The binder covers a mostly helical, largely hydrophobic surface on a putative pyridoxamine 5'-phosphate oxidase domain protein from Archaeoglobi.

Target sequence: MISTIPGWIEDVFEKYLTAEFTYLDGEMPRTIAVLPYYDAKKKSIVITTSPAFYRKVACIKKNPRVSVLFSNPKYSGIEERAVVLVLGIAKVSENVEENLSYLMNLMINHKDCWKKTVLTKMAEELMSPLAKRLLDWYVYRILIEVKPQRLLFWRDGDVENDPEILEGVS

Starting binder: NREAIMFMFIKLLIIMTSPTSPEETIREIKEVKKRLKELIKRFKDERDRKILKVLLKIAKKMEEKAK

Computed backbone of the complex, before any changes:
């Protein structure tokens, strides 16, 4: 587990809108785009998913080794095109009541409002007649909390160079 | 039924992101709290009631922060 993360890397975790999340389905890696949260107190990347899309949760319960790639600074306000690869261990939390409380408290205390704006715009679109049948998917969230064990990073984004590496303390 | 839960959730998100005056924000939060208390009395499903209680607790915290 990494207990001290450079401040500029924490800015990447807090400010990048999207990341690429990879988990193992047996021996096969699967990657999806996610809207991650960062919990600076826990030093954890937090990903959410609906109970309706349970396959990734089941896979993670069998093998918790995951990665999160931060490679897209668009809308972050960060001018550097940093790339950060998180190699970590995932913990799944399925109590949707506790998870909702956790997520909303994280959003209340976060100075960066851009994720709230994106969620609000998405939620307004979901209030359309067509989307109303999916409403419970956005309140009932499963959490995937990723604890970083190793960070590979390219501060200037030039991935042709070898990354710098920060290892965790086991 | 659960549409009401989603509506309360969305309303709180809109309040969080809206740059309105503190007085307007507090008024909106109080209205949401009142509606949440009414919904908690009507809903029979325990998980739904727990979710509504979480939203009520969040609304109270948002109100304190806006003061």
């Amino acid at each position: 587990m990494i207990s001290t993360i450079p401040g500029w890397i924490e800015d990447v975790f807090e400010k990048y809108l999207t990341a690429e999340f990879t988990y193992l389905d047996g021996e096969m890696p699967r990657t999806i785009a996610v809207l991650p949260y960062y919990d600076a107190k826990k030093k954890s990347i937090v990903i959410t998913t609906s109970p309706a899309f349970y396959r990734k949760v089941a896979c993670i319960k069998k093998n918790p080794r995951v990665s999160v790639l931060f490679s897209n600074p668009k809308y972050s306000g960060i001018e550097e095109r940093a790339v950060v690869l998180v190699l970590g261990i995932a913990k799944v939390s399925e109590n949707v009541e506790e998870n909702l409380s956790y997520l909303m408290n994280l959003m209340i205390n976060h100075k960066d409002c851009w994720k709230k704006t994106v969620l609000t715009k998405m939620a307004e679109e979901l209030m359309s007649p067509l989307a109303k049948r999916l409403l419970d998917w956005y309140v009932y969230r499963i959490l995937i909390e990723v604890k970083p064990q190793r960070l590979l990073f390219w501060r200037d984004g030039d991935v042709e160079n070898d990354p710098e590496i920060l290892e965790g303390v086991s | 039924n659960r549409e009401a839960i989603m509506f309360m959730f969305i309303k709180l998100l809109i309040i969080m992101t809206s740059p309105t005056s503190p007085e307007e924000t507090i008024r909106e939060i109080k209205e949401v709290k009142k509606r949440l208390k009414e919904l908690i009395k009507r809903f029979k499903d325990e998980r739904d009631r727990k979710i509504l209680k979480v939203l009520l607790k969040i609304a109270k915290k948002m109100e304190e922060k806006a003061k």

Binder helix 1 lies across target residues including Met104, Met107, Ala123 and Tyr138, while helix 3 runs from Val96 and Glu97 to Ile108. The binder has 67 residues, so any higher number belongs to the target, and all mutations are in the binder. Every structure and every gain or loss of binding described here comes from computation, with no experimental check. Each mutant is made from and compared with the best design so far, called the working design.

M6V+I10F alters helix 1, where Met6 touches Leu135 and Tyr138, and Ile10 touches Ala123 and Met127. The pair is predicted to boost binding and becomes the working design. Val6 rests on Leu134 and Leu135, while Phe10 reaches Met122, Leu126 and Tyr138. The ring may fill this hydrophobic patch better, though either mutation could be responsible.

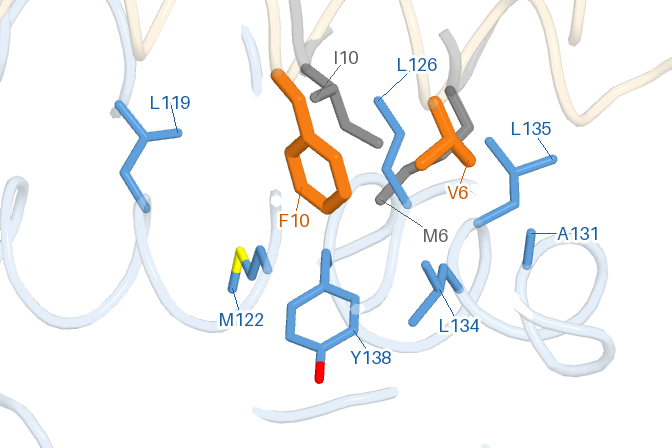
M6V+I10F near Leu126, Leu135 and Tyr138, with old side chains gray, new ones orange and target residues blue. Dashes in these pictures mark polar contacts in a single prediction; some don't hold up in repeat predictions, and the text doesn't count them.

In helix 3, D48E+K50S replaces Asp48, which hydrogen-bonds to Tyr140, and Lys50, which leans on Glu97. The change is predicted to be neutral and is not kept. Glu48 only grazes Tyr140 and Ser50 still meets Glu97, suggesting that neither the hydrogen bond nor the positive charge is essential here.

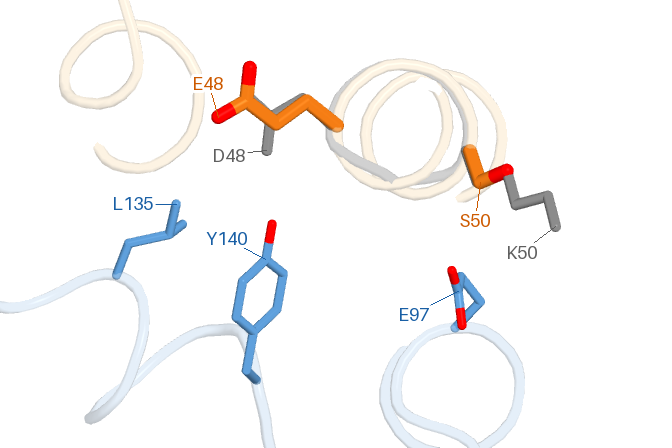
D48E+K50S with Glu97 and Tyr140.

I14M+I58F changes Ile14, which brushes Leu119, and Ile58, which sits against Met104 and Ile108. This mutant is predicted to bind worse. Met14 hardly reaches Met122. Phe58 adds Asn105, but the start of helix 1 loses contact with Lys132 and Leu135, perhaps because the bulky ring changes how the binder sits.

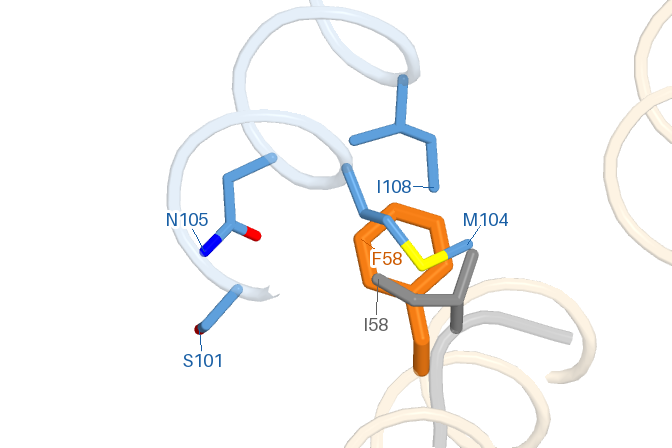
I58F beside Met104, Asn105 and Ile108.

I58N+K61W replaces the same isoleucine along with Lys61, which hydrogen-bonds to Asn105 and touches Ile108. The predicted effect is strongly negative. No reliable bound arrangement emerges, so new contacts cannot be read. Tryptophan may be a poor substitute for the flexible lysine.

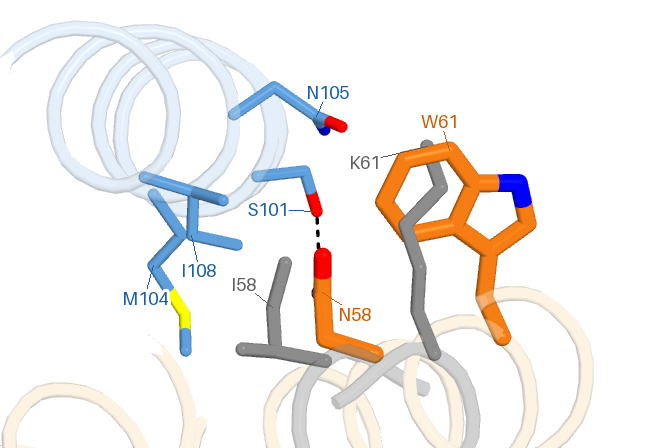
I58N+K61W near Met104, Asn105 and Ile108.

F7A+R47Q removes Phe7, by now without a stable target contact, and Arg47, which lies against Tyr140. It is predicted to boost binding greatly, and both mutations are carried forward. Ala7 also stays clear of the target, while Gln47 settles on Val96. An uncharged side chain may suit that hydrophobic edge, but the contacts do not explain so large a gain.

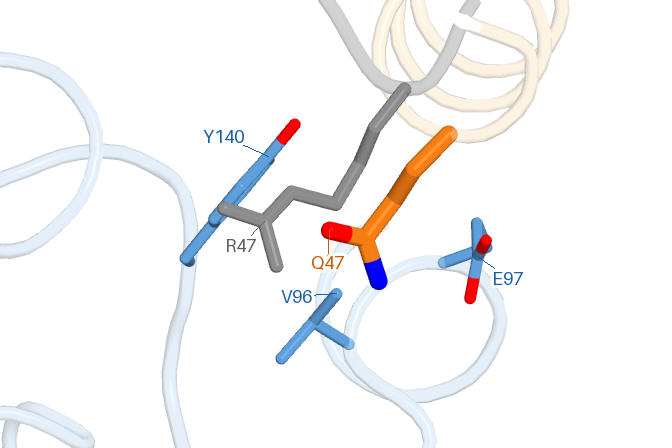
R47Q with Val96, Glu97 and Tyr140.

E3L+Q47K exchanges Glu3, which has no lasting contact, and the glutamine on Val96. The combination is predicted to be highly deleterious. Leu3 finds Ala131, and Lys47 turns to Tyr140 as arginine did. A positive charge may be unwelcome at 47, although Leu3 could share the blame.

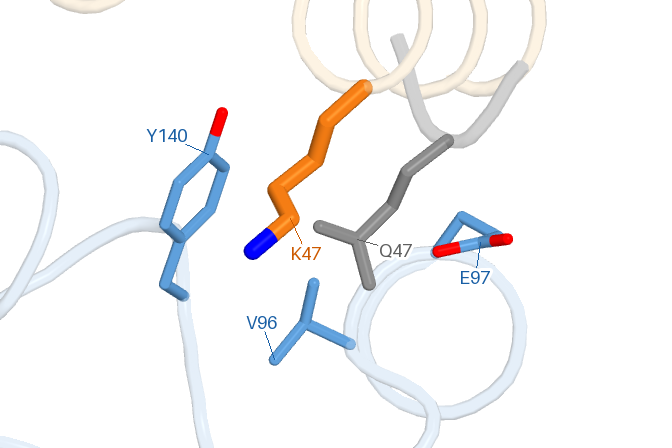
Q47K with Val96, Glu97 and Tyr140.

In F9M+K65Y, the outgoing Phe9 is nestled among Leu100, Met104, Tyr138 and Val139, and Lys65 touches Ile108. Binding is predicted to diminish sharply. Tyr65 still meets Ile108, but Met9 loses Leu100 and Tyr138. A flexible chain probably fills this pocket less well than a broad ring.

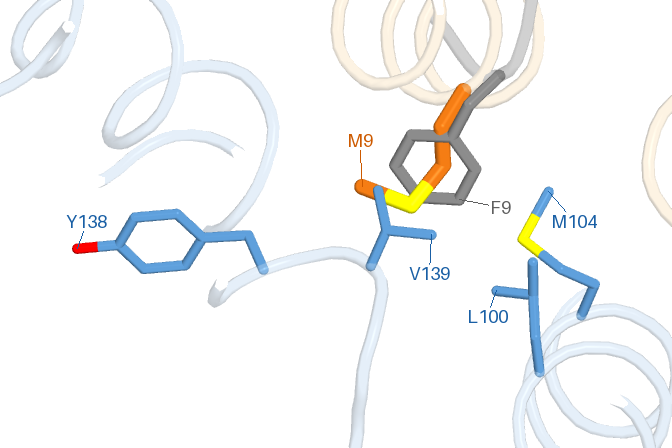
F9M among Leu100, Met104, Tyr138 and Val139.

L12M+K50Q swaps Leu12, on Met104, and Lys50, on Glu97. The predicted effect is negative. Both replacements keep their partners, while Ile5 loses Leu135, Val6 loses Leu134 and Arg2 gains a salt bridge to Asp136. These mixed changes offer no clear cause.

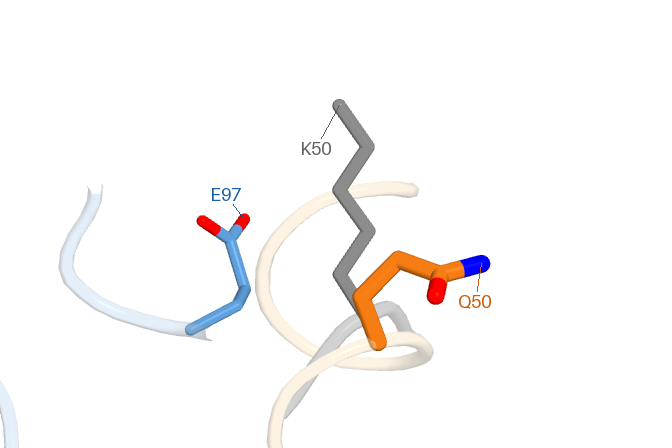
K50Q next to Glu97.

E3W+I5T changes Glu3, still without a steady partner, and Ile5, which rests on Leu135. It is predicted to be deleterious. Trp3 reaches Lys132, but Thr5 merely skims Tyr140. The added contact may not repay the loss of hydrophobic packing or of the acid at 3.

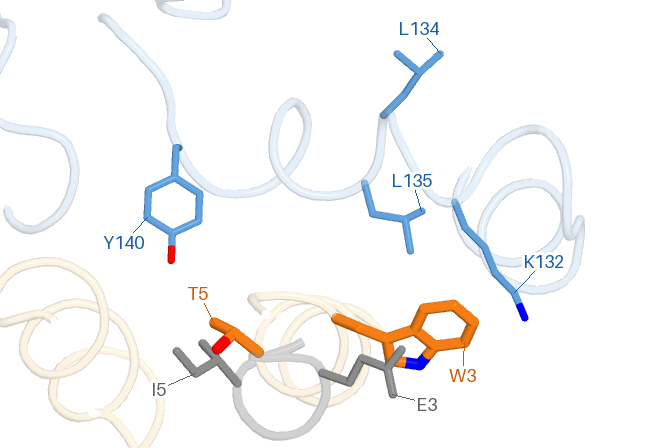
E3W+I5T near Lys132, Leu135 and Tyr140.

F9L+F10Y+D48S+K50R alters Phe9 in its pocket, Phe10 on Tyr138, Asp48 bonded to Tyr140 and Lys50 on Glu97. The mutant is predicted to bind far worse. Arg50 forms a salt bridge with Glu97, but Leu9 retains only Met104, Tyr10 moves to Leu126 and Ser48 loses the hydrogen bond. An underfilled pocket at 9 is one likely contributor.

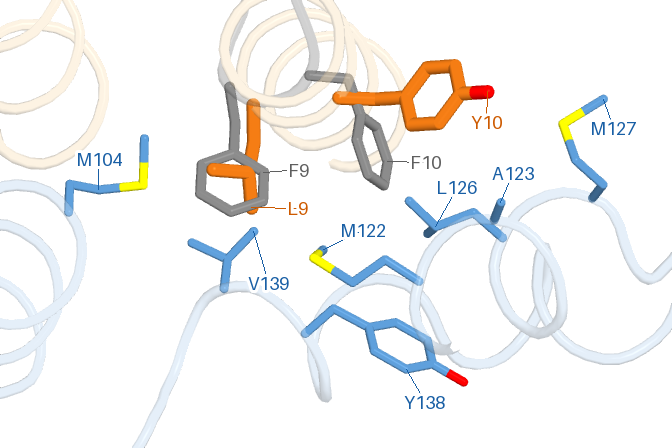
F9L+F10Y near Met104, Leu126 and Tyr138.

F9W+I51F enlarges both Phe9 and Ile51, which contacts Val96, Glu97, Leu100 and Tyr140. Together they are predicted to diminish binding severely. The model finds no dependable placement for the binder. Both positions border Leu100, so the larger rings may crowd that region.

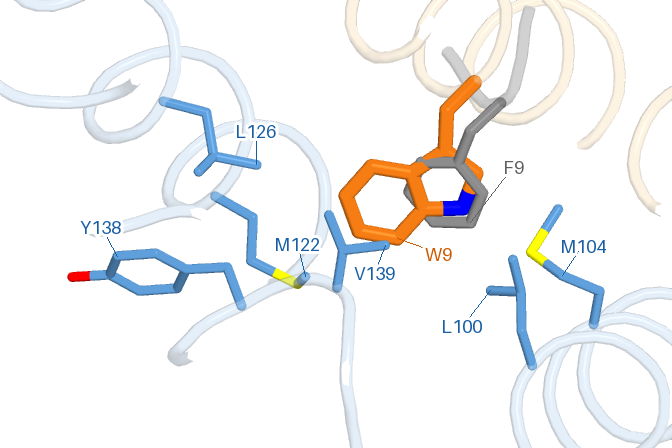
F9W with Leu100, Met104, Tyr138 and Val139.

F9Y+P19D+K50R+I58S changes the pocket phenylalanine, the loop residue Pro19 with no stable contact, Lys50 on Glu97, and Ile58 on Met104 and Ile108. The set is predicted to be beneficial and joins the working design. Tyr9 keeps all of phenylalanine's partners, Arg50 makes a salt bridge to Glu97, Asp19 stays free and Ser58 retains Met104. Elsewhere, Arg2 pairs with Asp136 and Met16 gains Met104 and Met107. A filled pocket plus added charge pairing could explain the gain, but no single mutation can be credited.

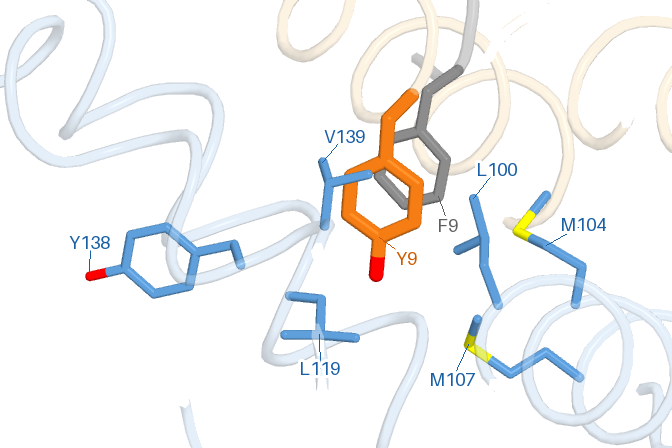
F9Y among Leu100, Met104, Tyr138 and Val139.

L13P+S18A+I51V+S58T replaces Leu13, which touches Met107 and Leu119 and hydrogen-bonds through its backbone to Thr120. It also changes the uninvolved loop residue Ser18, Ile51 beside Leu100, and Ser58 on Met104. The predicted effect is strongly negative. The binder shifts, putting Pro13 against Trp114 and Thr117. Val51 loses Val96 and Glu97, Thr58 adds Ile108, and Ala18 stays free. Proline lacks a backbone amide hydrogen and plausibly distorts helix 1.

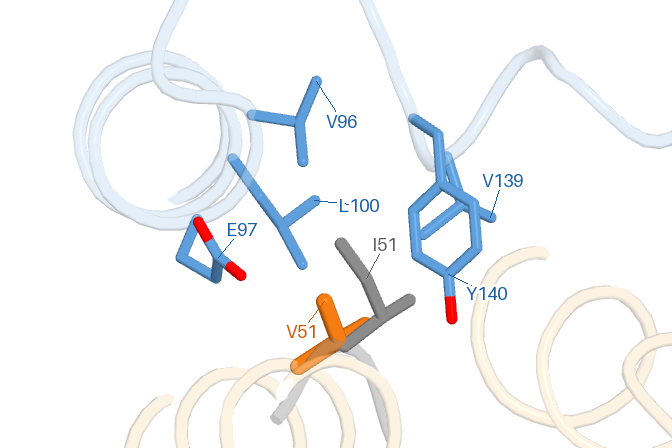
I51V near Val96, Leu100 and Tyr140.

E3M+Y9H swaps Glu3, now touching Lys132, and the pocket tyrosine. It is predicted to diminish binding. Met3 keeps Lys132, whereas His9 holds only Val139, and Arg2 loses its salt bridge. The smaller, more polar ring seems a poor match for the pocket.

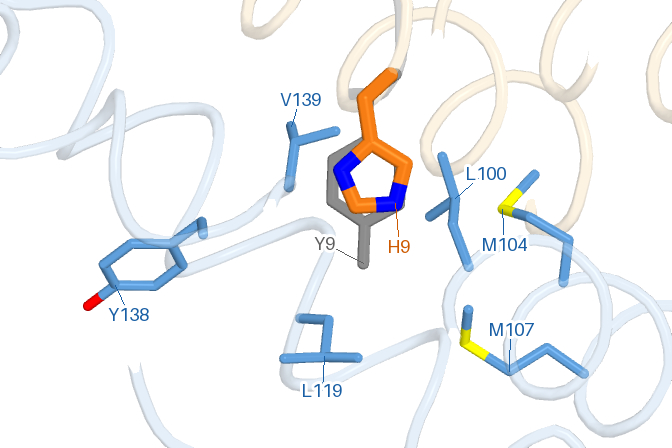
Y9H near Leu100, Met104, Tyr138 and Val139.

T17A+P22K changes Thr17, which touches Lys116 and hydrogen-bonds to Thr120, and Pro22, which sits off the interface in helix 2. Predicted binding stays about the same, so the working design stands. Ala17 meets Trp114 and Lys22 has no steady partner. The threonine's hydrogen bond appears dispensable.

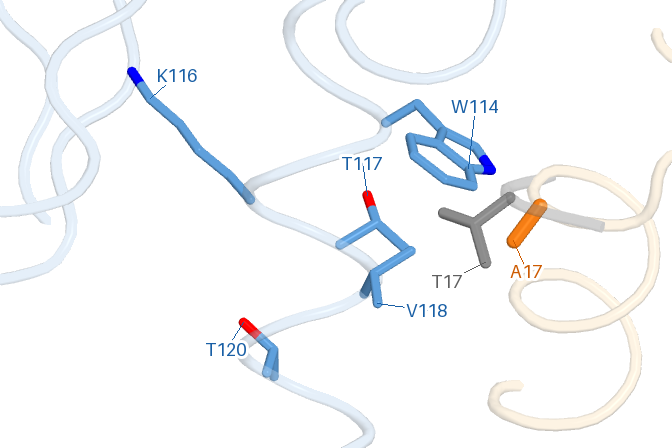
T17A near Trp114, Lys116 and Thr120.

L13Y+K65S replaces Leu13, on Met107 and Leu119, and Lys65, which lies along Ile108 and hydrogen-bonds to its backbone. This mutant is predicted to bind much worse. Tyr13 keeps Met107 but trades Leu119 and the Thr120 bond for Trp114, Val118 and Met122, while Ser65 scarcely reaches Ile108. Tyrosine may be too large here, and serine too short.

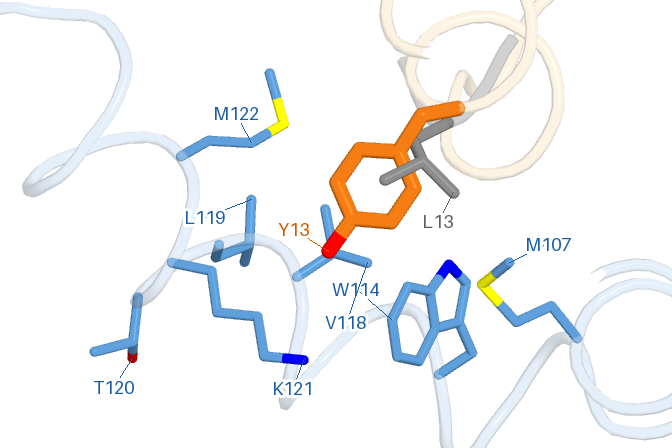
L13Y among Met107, Trp114, Val118 and Met122.

I5L+F10H+Q47N+R50E alters Ile5, now just brushing Val139 and Tyr140; Phe10, on Ala123 and Tyr138; Gln47, on Val96 and Tyr140; and Arg50, paired with Glu97. It is predicted to be very deleterious. Leu5 remains peripheral, His10 exchanges Tyr138 for Leu126, and Asn47 and Glu50 only graze Glu97. Lost packing and repulsion between the two glutamates probably both contribute.

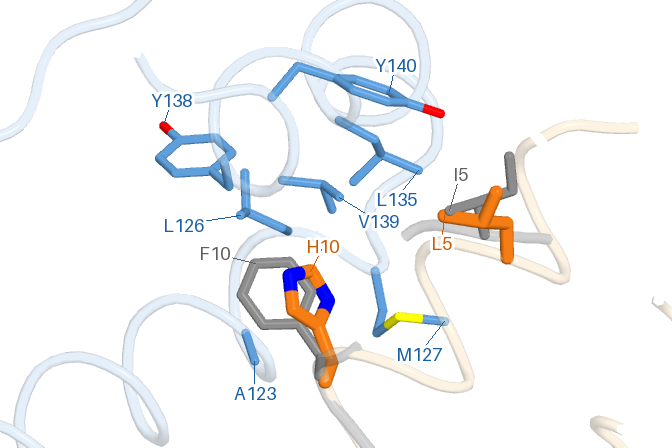
F10H+I5L near Ala123, Leu126, Tyr138 and Val139.

The best design overall carries M6V+F7A+F9Y+I10F+P19D+R47Q+K50R+I58S. It has a confidently modelled interface and is predicted to bind far better than the starting binder.

Final binder: NREAIVAMYFKLLIIMTSDTSPEETIREIKEVKKRLKELIKRFKDEQDRRILKVLLKSAKKMEEKAK

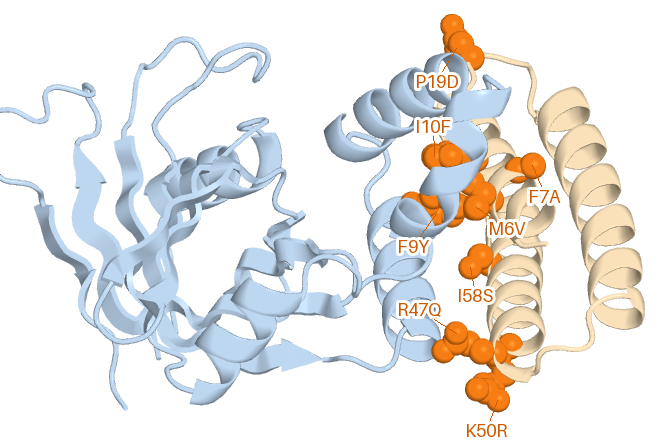
The final complex, with the target pale blue, the binder pale orange and side chains that differ from the start as orange spheres.

Since mutations always came in groups, preferences at single positions remain inferences. On helix 1, the predictions favor phenylalanine or tyrosine at 9, spanning Leu100, Met104, Tyr138 and Val139. They also favor phenylalanine at 10 against Tyr138, valine at 6 on Leu135, alanine at 7 and leucine at 13 on Met107. On helix 3, they favor glutamine at 47 beside Val96, isoleucine at 51 on Leu100, and lysines at 61 and 65 reaching Asn105 and Ile108. Arginine at 50 can pair with Glu97, though serine is tolerated, and 58 accepts isoleucine or serine.

The predictions argue against methionine, leucine, histidine or tryptophan at 9, more polar rings at 10, proline or tyrosine at 13, and hydrophobic replacements for Glu3. They likewise disfavor a positive charge at 47, an acid at 50, and large rings at 51, 58, 61 or 65.